# Designing a minibinder for a Methylomonas integrase SAM-like domain

An arginine projects from one of the target's helices, and two helices of the starting binder close around it. The target is an integrase SAM-like N-terminal domain-containing protein from Methylomonas, and the binder has 67 residues. Every structure and effect here is computed from a model of the interface, not measured.

Target sequence: MSILVKQIQSLAHHYVRQGAKAHRRLQVGRMIKFVEFIEQTERPHNLHEIGKRHVIAFWKTHRDLAPKTAHAYWLALCVIWEWTDKPGQPPKPLCIAECDTEHKPAGIPKTSGNQHNISDQNTLHEGDQP

Starting binder: SEEEEILAEIDRIFAELLRILIRIFRENNASEVEILRILTDFFDEYPELTGGGPSDELNDEMDDFFQ

Co-folded model of the target and the binder:
């Protein structure tokens, strides 16, 4: 059992007893899944070391989550933010943020045909590429 | 609708199967993390089923386990 998972379990005892036990238990499971993801590449010693970059990496790797599931993970991360006394909120899921703010201004119509790519519409700055 | 009734019945069956699996794991000394992983994987994959969480009976059994 990892160090971060043990810390989550220690804090979760009080959290689960605050009410809505079914929901809070699932949220603890989601927190555990998140920290196990972090531990695939890093070995933080304390939950306080978790930051925005870890959350962003989680969203980038888990783009296939259903929107309802992604929102549930975001809420679980909010609990970790509170436990570690961080200001504000963790970064929101990419699927939710993309839906709220993404407009295809002169972007690529993804559905029918990839007929055109507006030559100068994206932020893809390739410099000199062979 | 008939589709809603079918989904509700599937939801009851899955909740009952999950409850049985967790009880078996508890009787075989599964860790709290292992049980939470099973629950999380199920509801992450099927967010529309089971009303978003384990039943009260399952929660009571988990309370005894997670002391």

That arginine is target R25. Binder helix 2 runs past it and across the neighbouring L26, G29, R30 and K33, while helix 3 approaches target K21 and A22. Each round mutates the parent sequence, the best design so far.

## Round 1: T40V and N59L

What happens when T40V and N59L make two polar interface residues hydrophobic?

Prediction: Binding is about the same, and the parent stays. In helix 2, V40 adds target L26 to threonine's contacts with G29 and R30. In helix 3, L59 touches target A22 and H23 but gives up asparagine's hydrogen bond to R25. Gains and losses may cancel.

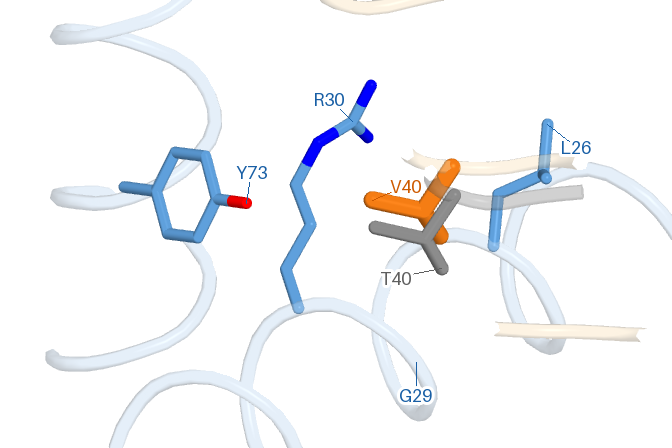
T40V, with the old side chain gray, the new one orange, and target L26, G29, R30 and Y73 blue. Each close-up shows one of several predicted models, with close polar atoms joined by dashes; the text counts only contacts that most of the models share.

## Round 2: R37K and N59F

How does the binder fare with R37K and N59F?

Prediction: The pair is predicted to boost binding and is carried forward. K37 keeps the salt bridge to target E36 and also touches I32. F59 trades the hydrogen bond to target R25 for contact with A22, R25 and L26, and the binder shifts. The ring plausibly covers nonpolar surface, though neither mutation is tested alone.

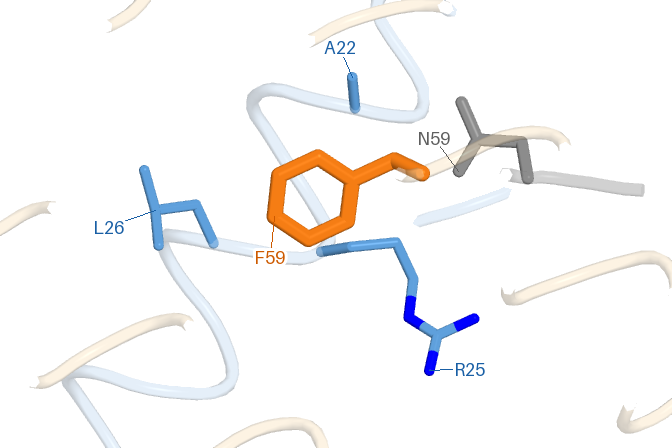
N59F beside target A22, R25 and L26, with the old binder laid onto the new pose.

## Round 3: D44E

Does the extra methylene of D44E matter in helix 2?

Prediction: The predicted effect is negative, so D44 stays. Aspartate forms salt bridges with target R30 and K33. Glutamate keeps the K33 bridge and a hydrogen bond to target Y73 but loses R30, suggesting that the shorter acid fits this particular parent better.

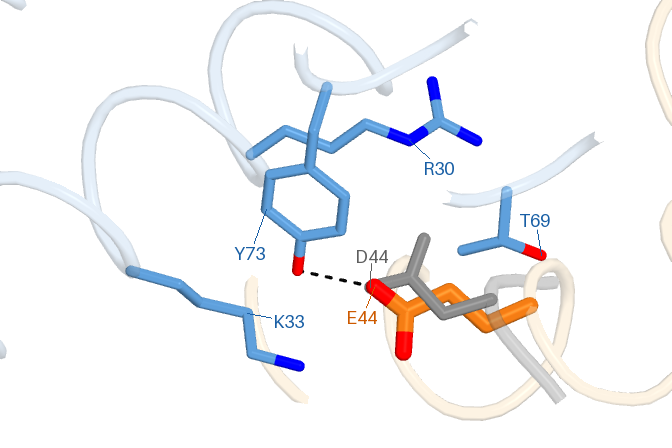
D44E with target R30, K33, T69 and Y73.

## Round 4: G53D

What if G53D gives a binder loop an acidic side chain?

Prediction: This design is less likely to bind, by the model, and is set aside. Glycine has no lasting target contact, whereas aspartate hydrogen-bonds to target H23. In this pose it finds no salt bridge, and the new bond may not repay the loss of glycine's flexibility.

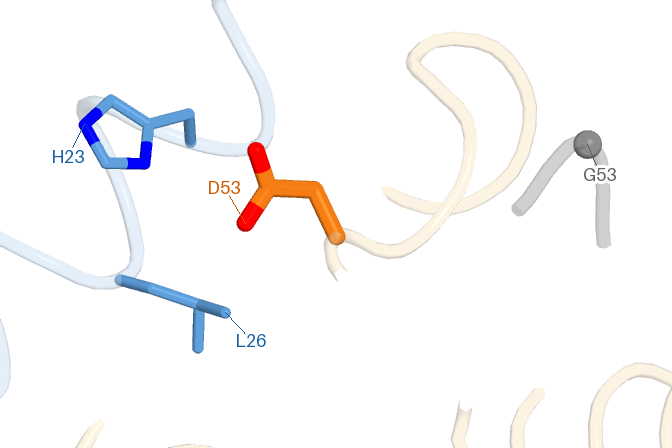
G53D near target H23 and L26, with the old binder superimposed on the new pose.

## Round 5: K37R, P47I and M62I

What comes of combining K37R, P47I and M62I?

Prediction: The predicted effect is positive, giving a new parent sequence. The restored R37 still pairs with target E36. I47, in helix 2, keeps proline's contact with target K68 but leaves A66. In helix 3, where methionine only grazes target R25, I62 rests against A22 and L26. The binder shifts again, and its G51 backbone hydrogen-bonds to target K68. Better nonpolar packing may contribute, but the credit belongs to the set.

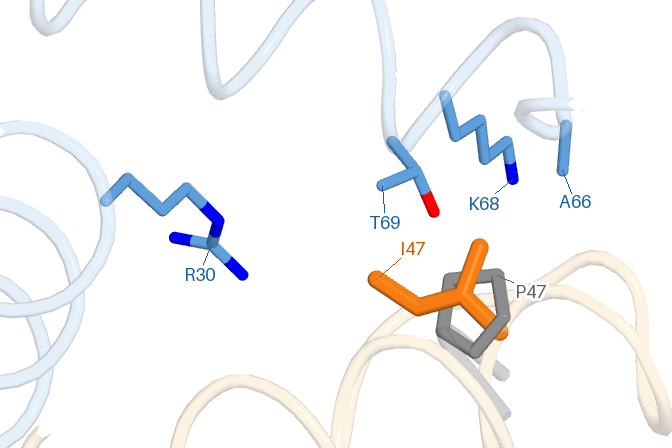
P47I with target R30, A66, K68 and T69.

## Round 6: G53D

What does G53D do in this parent?

Prediction: It is now predicted to boost binding, and it is kept. D53 forms a salt bridge with target K68, replacing the hydrogen bond from binder G51. The shifted pose seems to have brought a positive partner within reach, so a mutation's value can depend on what precedes it.

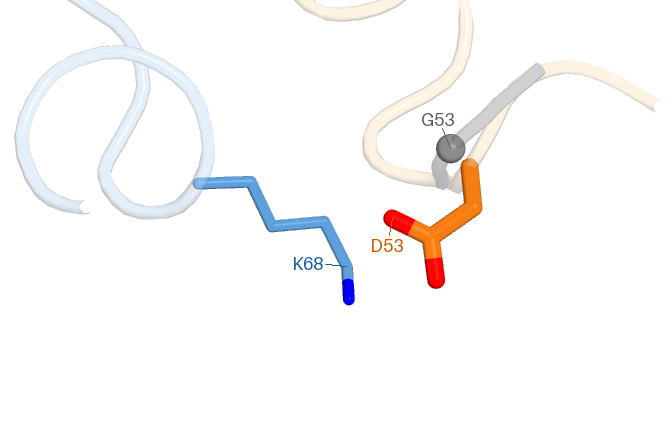
G53D beside target K68.

## Round 7: E32K

What follows when E32K reverses a charge in helix 2?

Prediction: Modelled binding diminishes, and E32 remains. Its salt bridge to target R25 gives way to two positive charges side by side, which probably repel.

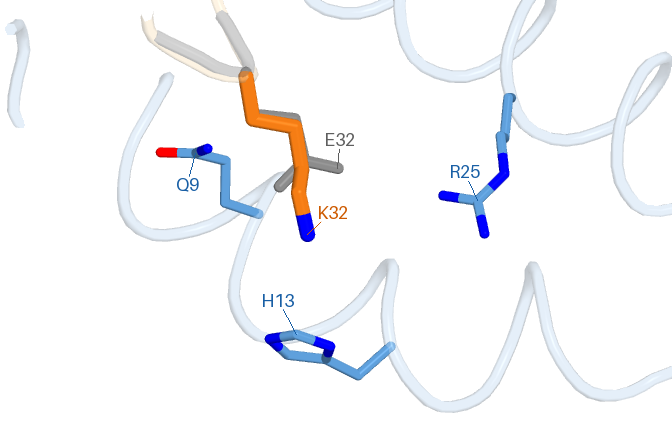
E32K with target Q9, H13 and R25.

## Round 8: L36M and D63N

How much do the conservative mutations L36M and D63N change?

Prediction: The predicted effect is strongly negative, and both are dropped. In helix 2, M36 touches target R25 and V28 as leucine does. In helix 3, N63 preserves aspartate's hydrogen bond to the backbone of target A22. The contacts do not explain the loss.

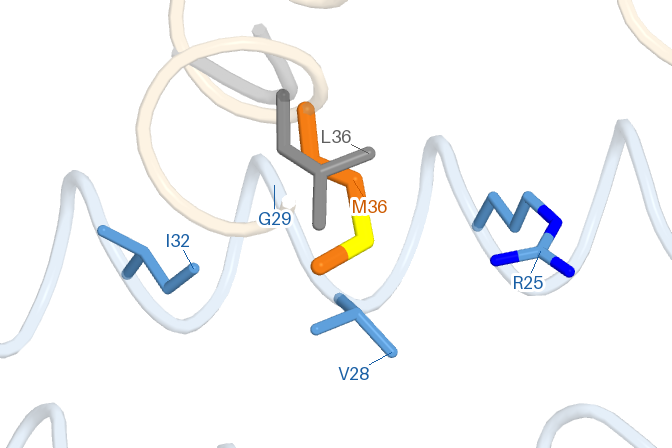
L36M among target R25, V28, G29 and I32.

## Round 9: L36F and D63K

What about L36F and D63K at the same positions?

Prediction: The binder is far less likely to bind, by the model, so the parent stands. It cannot be placed reliably, leaving no new contacts to read. Phenylalanine might crowd leucine's spot beside target R25 and V28, or lysine might be repelled by this basic surface.

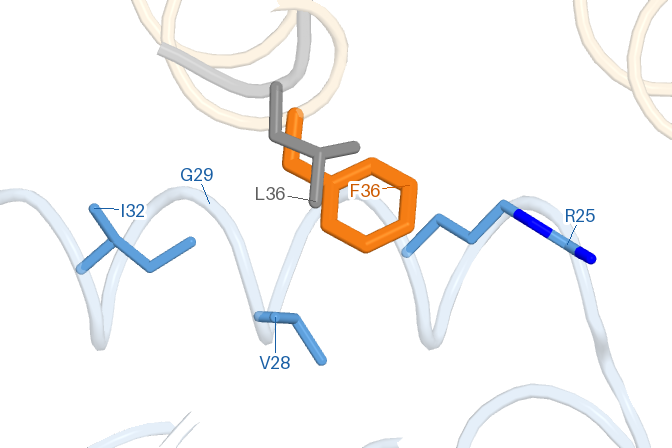
L36F with target R25, V28, G29 and I32.

## Round 10: F43M

Does exchanging a ring for a flexible chain, F43M, make a difference in helix 2?

Prediction: Binding is expected to be essentially unchanged, and F43 stays. Both side chains lie against target L26, so this contact apparently does not require an aromatic ring.

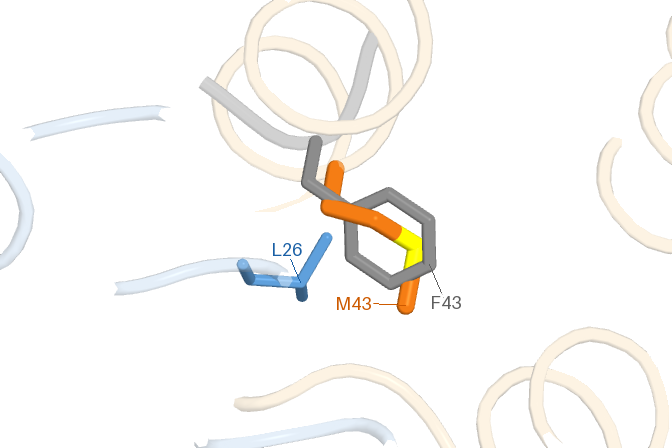
F43M beside target L26.

## Round 11: V33L, F59T and D63W

How do V33L, F59T and D63W act together?

Prediction: They are predicted to diminish binding sharply and are discarded. L33, in helix 2, keeps valine's contacts with target M1, V5 and I32 but loses Q9. T59 abandons the ring's patch on target A22, H23 and L26, while W63 exchanges the A22 hydrogen bond for contact with K21. A loosened helix 3 is a plausible cause, though no mutation is isolated.

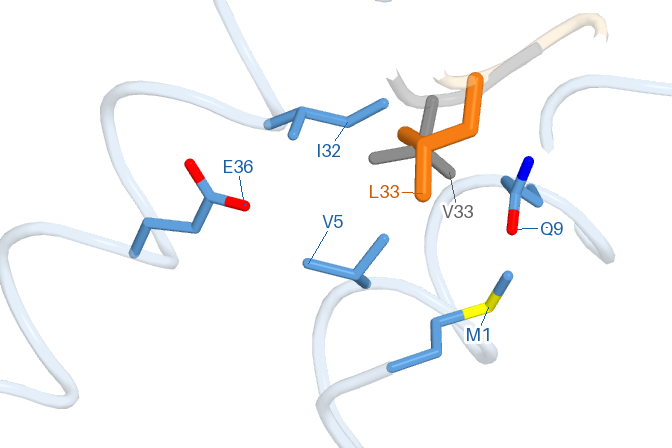
V33L with target M1, V5, Q9, I32 and E36.

## Round 12: F43I

What does the branched side chain of F43I do?

Prediction: The predicted effect is neutral, leaving the parent as it is. Isoleucine meets target L26, as phenylalanine and methionine do. Hydrophobic character seems to count for more than shape here.

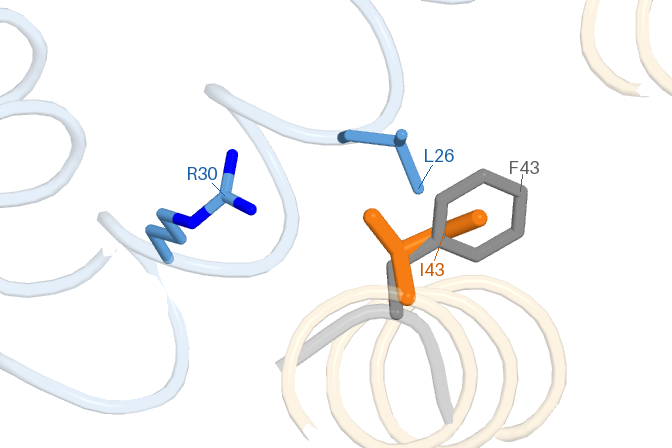
F43I near target L26 and R30.

## Round 13: I47H

What happens when I47H puts a polar ring in helix 2?

Prediction: Computed binding falls steeply, so I47 is retained. Isoleucine lies against target K68, whereas histidine only brushes K68 and T69. Lysine has a long hydrocarbon stem, which probably suits a nonpolar neighbour better.

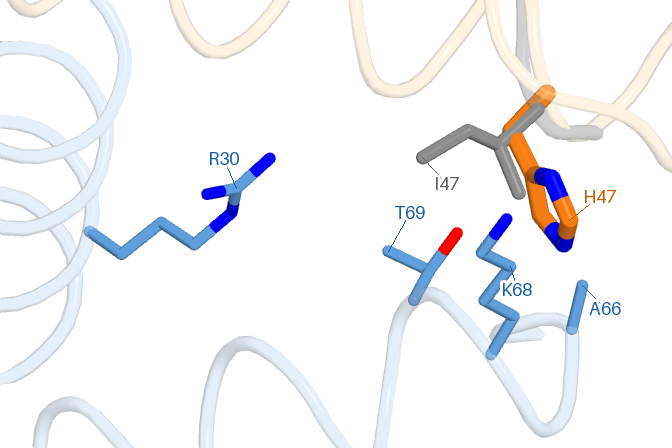
I47H with target R30, A66, K68 and T69.

## Round 14: L36S and D44P

How does helix 2 respond to L36S and D44P?

Prediction: The predicted effect is large and negative, and neither is kept. The model finds no reliable arrangement for the complex. Serine may be too small to replace leucine against target R25 and V28. Proline cannot reproduce aspartate's bonds to target R30 and Y73, and it may bend the helix.

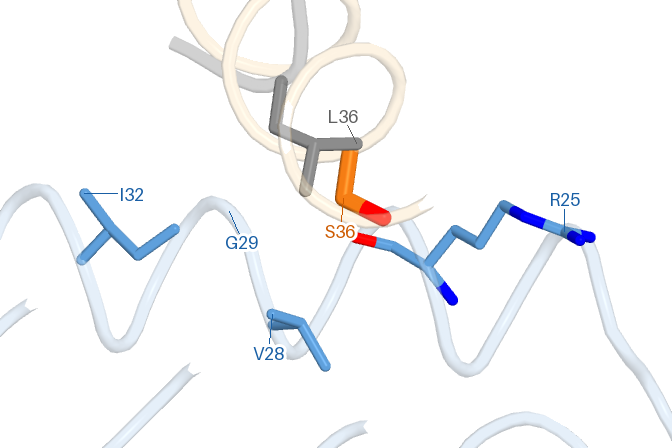
L36S with target R25, V28, G29 and I32.

## Round 15: L36P, D44S and E48V

And what of L36P, D44S and E48V?

Prediction: By the model, this variant is much less likely to bind, and the parent remains. Again its placement is uncertain. The parent's E48 only skims target D64 and A66, so suspicion falls more on a proline within helix 2 or on the changed position 44, but the causes cannot be separated.

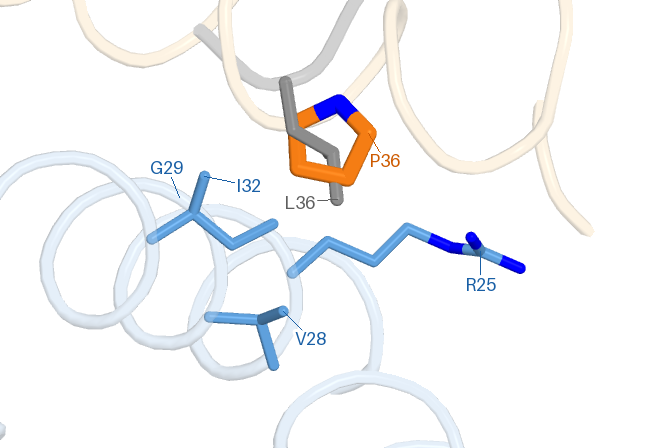
L36P with target R25, V28, G29 and I32.

## Round 16: T40V and D44E

What happens when T40V and D44E arrive together?

Prediction: The pair is predicted to boost binding and joins the parent sequence. V40 keeps threonine's contacts with target G29, R30 and K33 and adds L26, while binder L36 regains target G29. E44 still touches target T69 but loses the R30 salt bridge and Y73 hydrogen bond.

Closer nonpolar packing may outweigh those losses. Yet T40V with N59L was neutral earlier, and D44E alone was unfavorable, so the gain can only be assigned to this pair in this background.

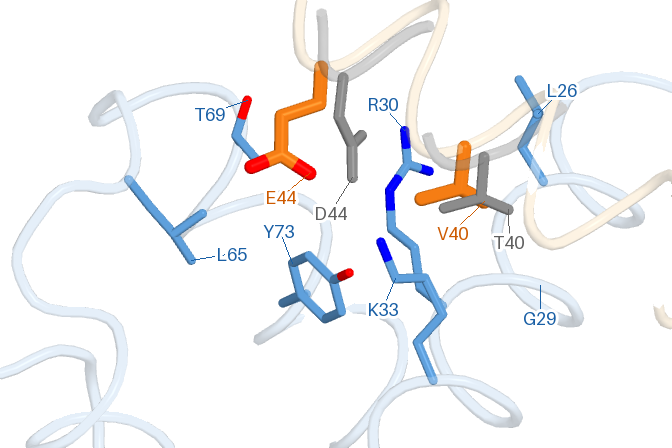
T40V and D44E with target L26, G29, R30, K33, T69 and Y73.

## Round 17: E3V and F43D

What results from removing one acid with E3V and adding another with F43D?

Prediction: Modelled binding diminishes greatly, and both are rejected. Position 3, in helix 1, makes no consistent target contact either way. D43 gains a salt bridge to target R30 but sets a charge against L26, and binder D53 loses its bridge to target K68. Since the hydrophobic residues tried at 43 perform alike, the cost of burying a charge is a likely explanation, although E3V may contribute.

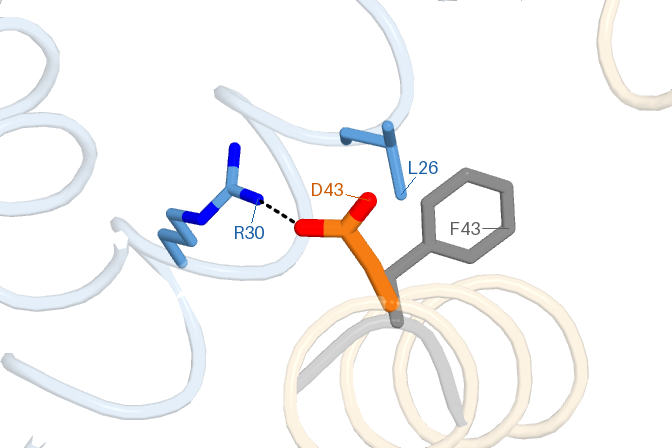
F43D beside target L26 and R30.

## The resulting binder

The best design comes from round 16 and carries T40V, D44E, P47I, G53D, N59F and M62I. It is far more likely to bind than the start, by the model, and its interface is confidently predicted.

Final binder: SEEEEILAEIDRIFAELLRILIRIFRENNASEVEILRILVDFFEEYIELTGGDPSDELFDEIDDFFQ

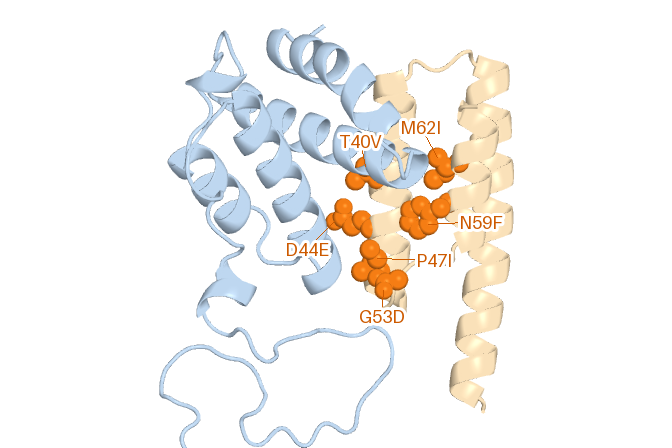
The final complex, with the target pale blue, the binder pale orange, and side chains that differ from the start as orange spheres.

## What does this target want?

The predictions favor a nonpolar centre laid along the target helix that runs through A22, L26 and I32. Binder helix 2 supplies V33, L36, V40 and a hydrophobic residue at 43, where phenylalanine, methionine and isoleucine serve alike. Helix 3 adds F59 over target A22, H23 and L26, with I62 against A22 and F66 against R25.

Around that centre they favor complementary charges: binder E32 with target R25, D41 with K33, D53 with K68, and R37 with E36. Binder I47 gives target K68 a nonpolar neighbour, and binder D63 hydrogen-bonds to the target backbone at A22. The choice of acid at 44 and the value of one at 53 appear to depend on the surrounding sequence and pose.

The predictions argue against a positive charge at binder position 32, an acid at 43, histidine at 47 and proline at 36 or 44. Every variant replacing binder L36 or D63 fares far worse, though always alongside other mutations, so keeping both is the cautious choice.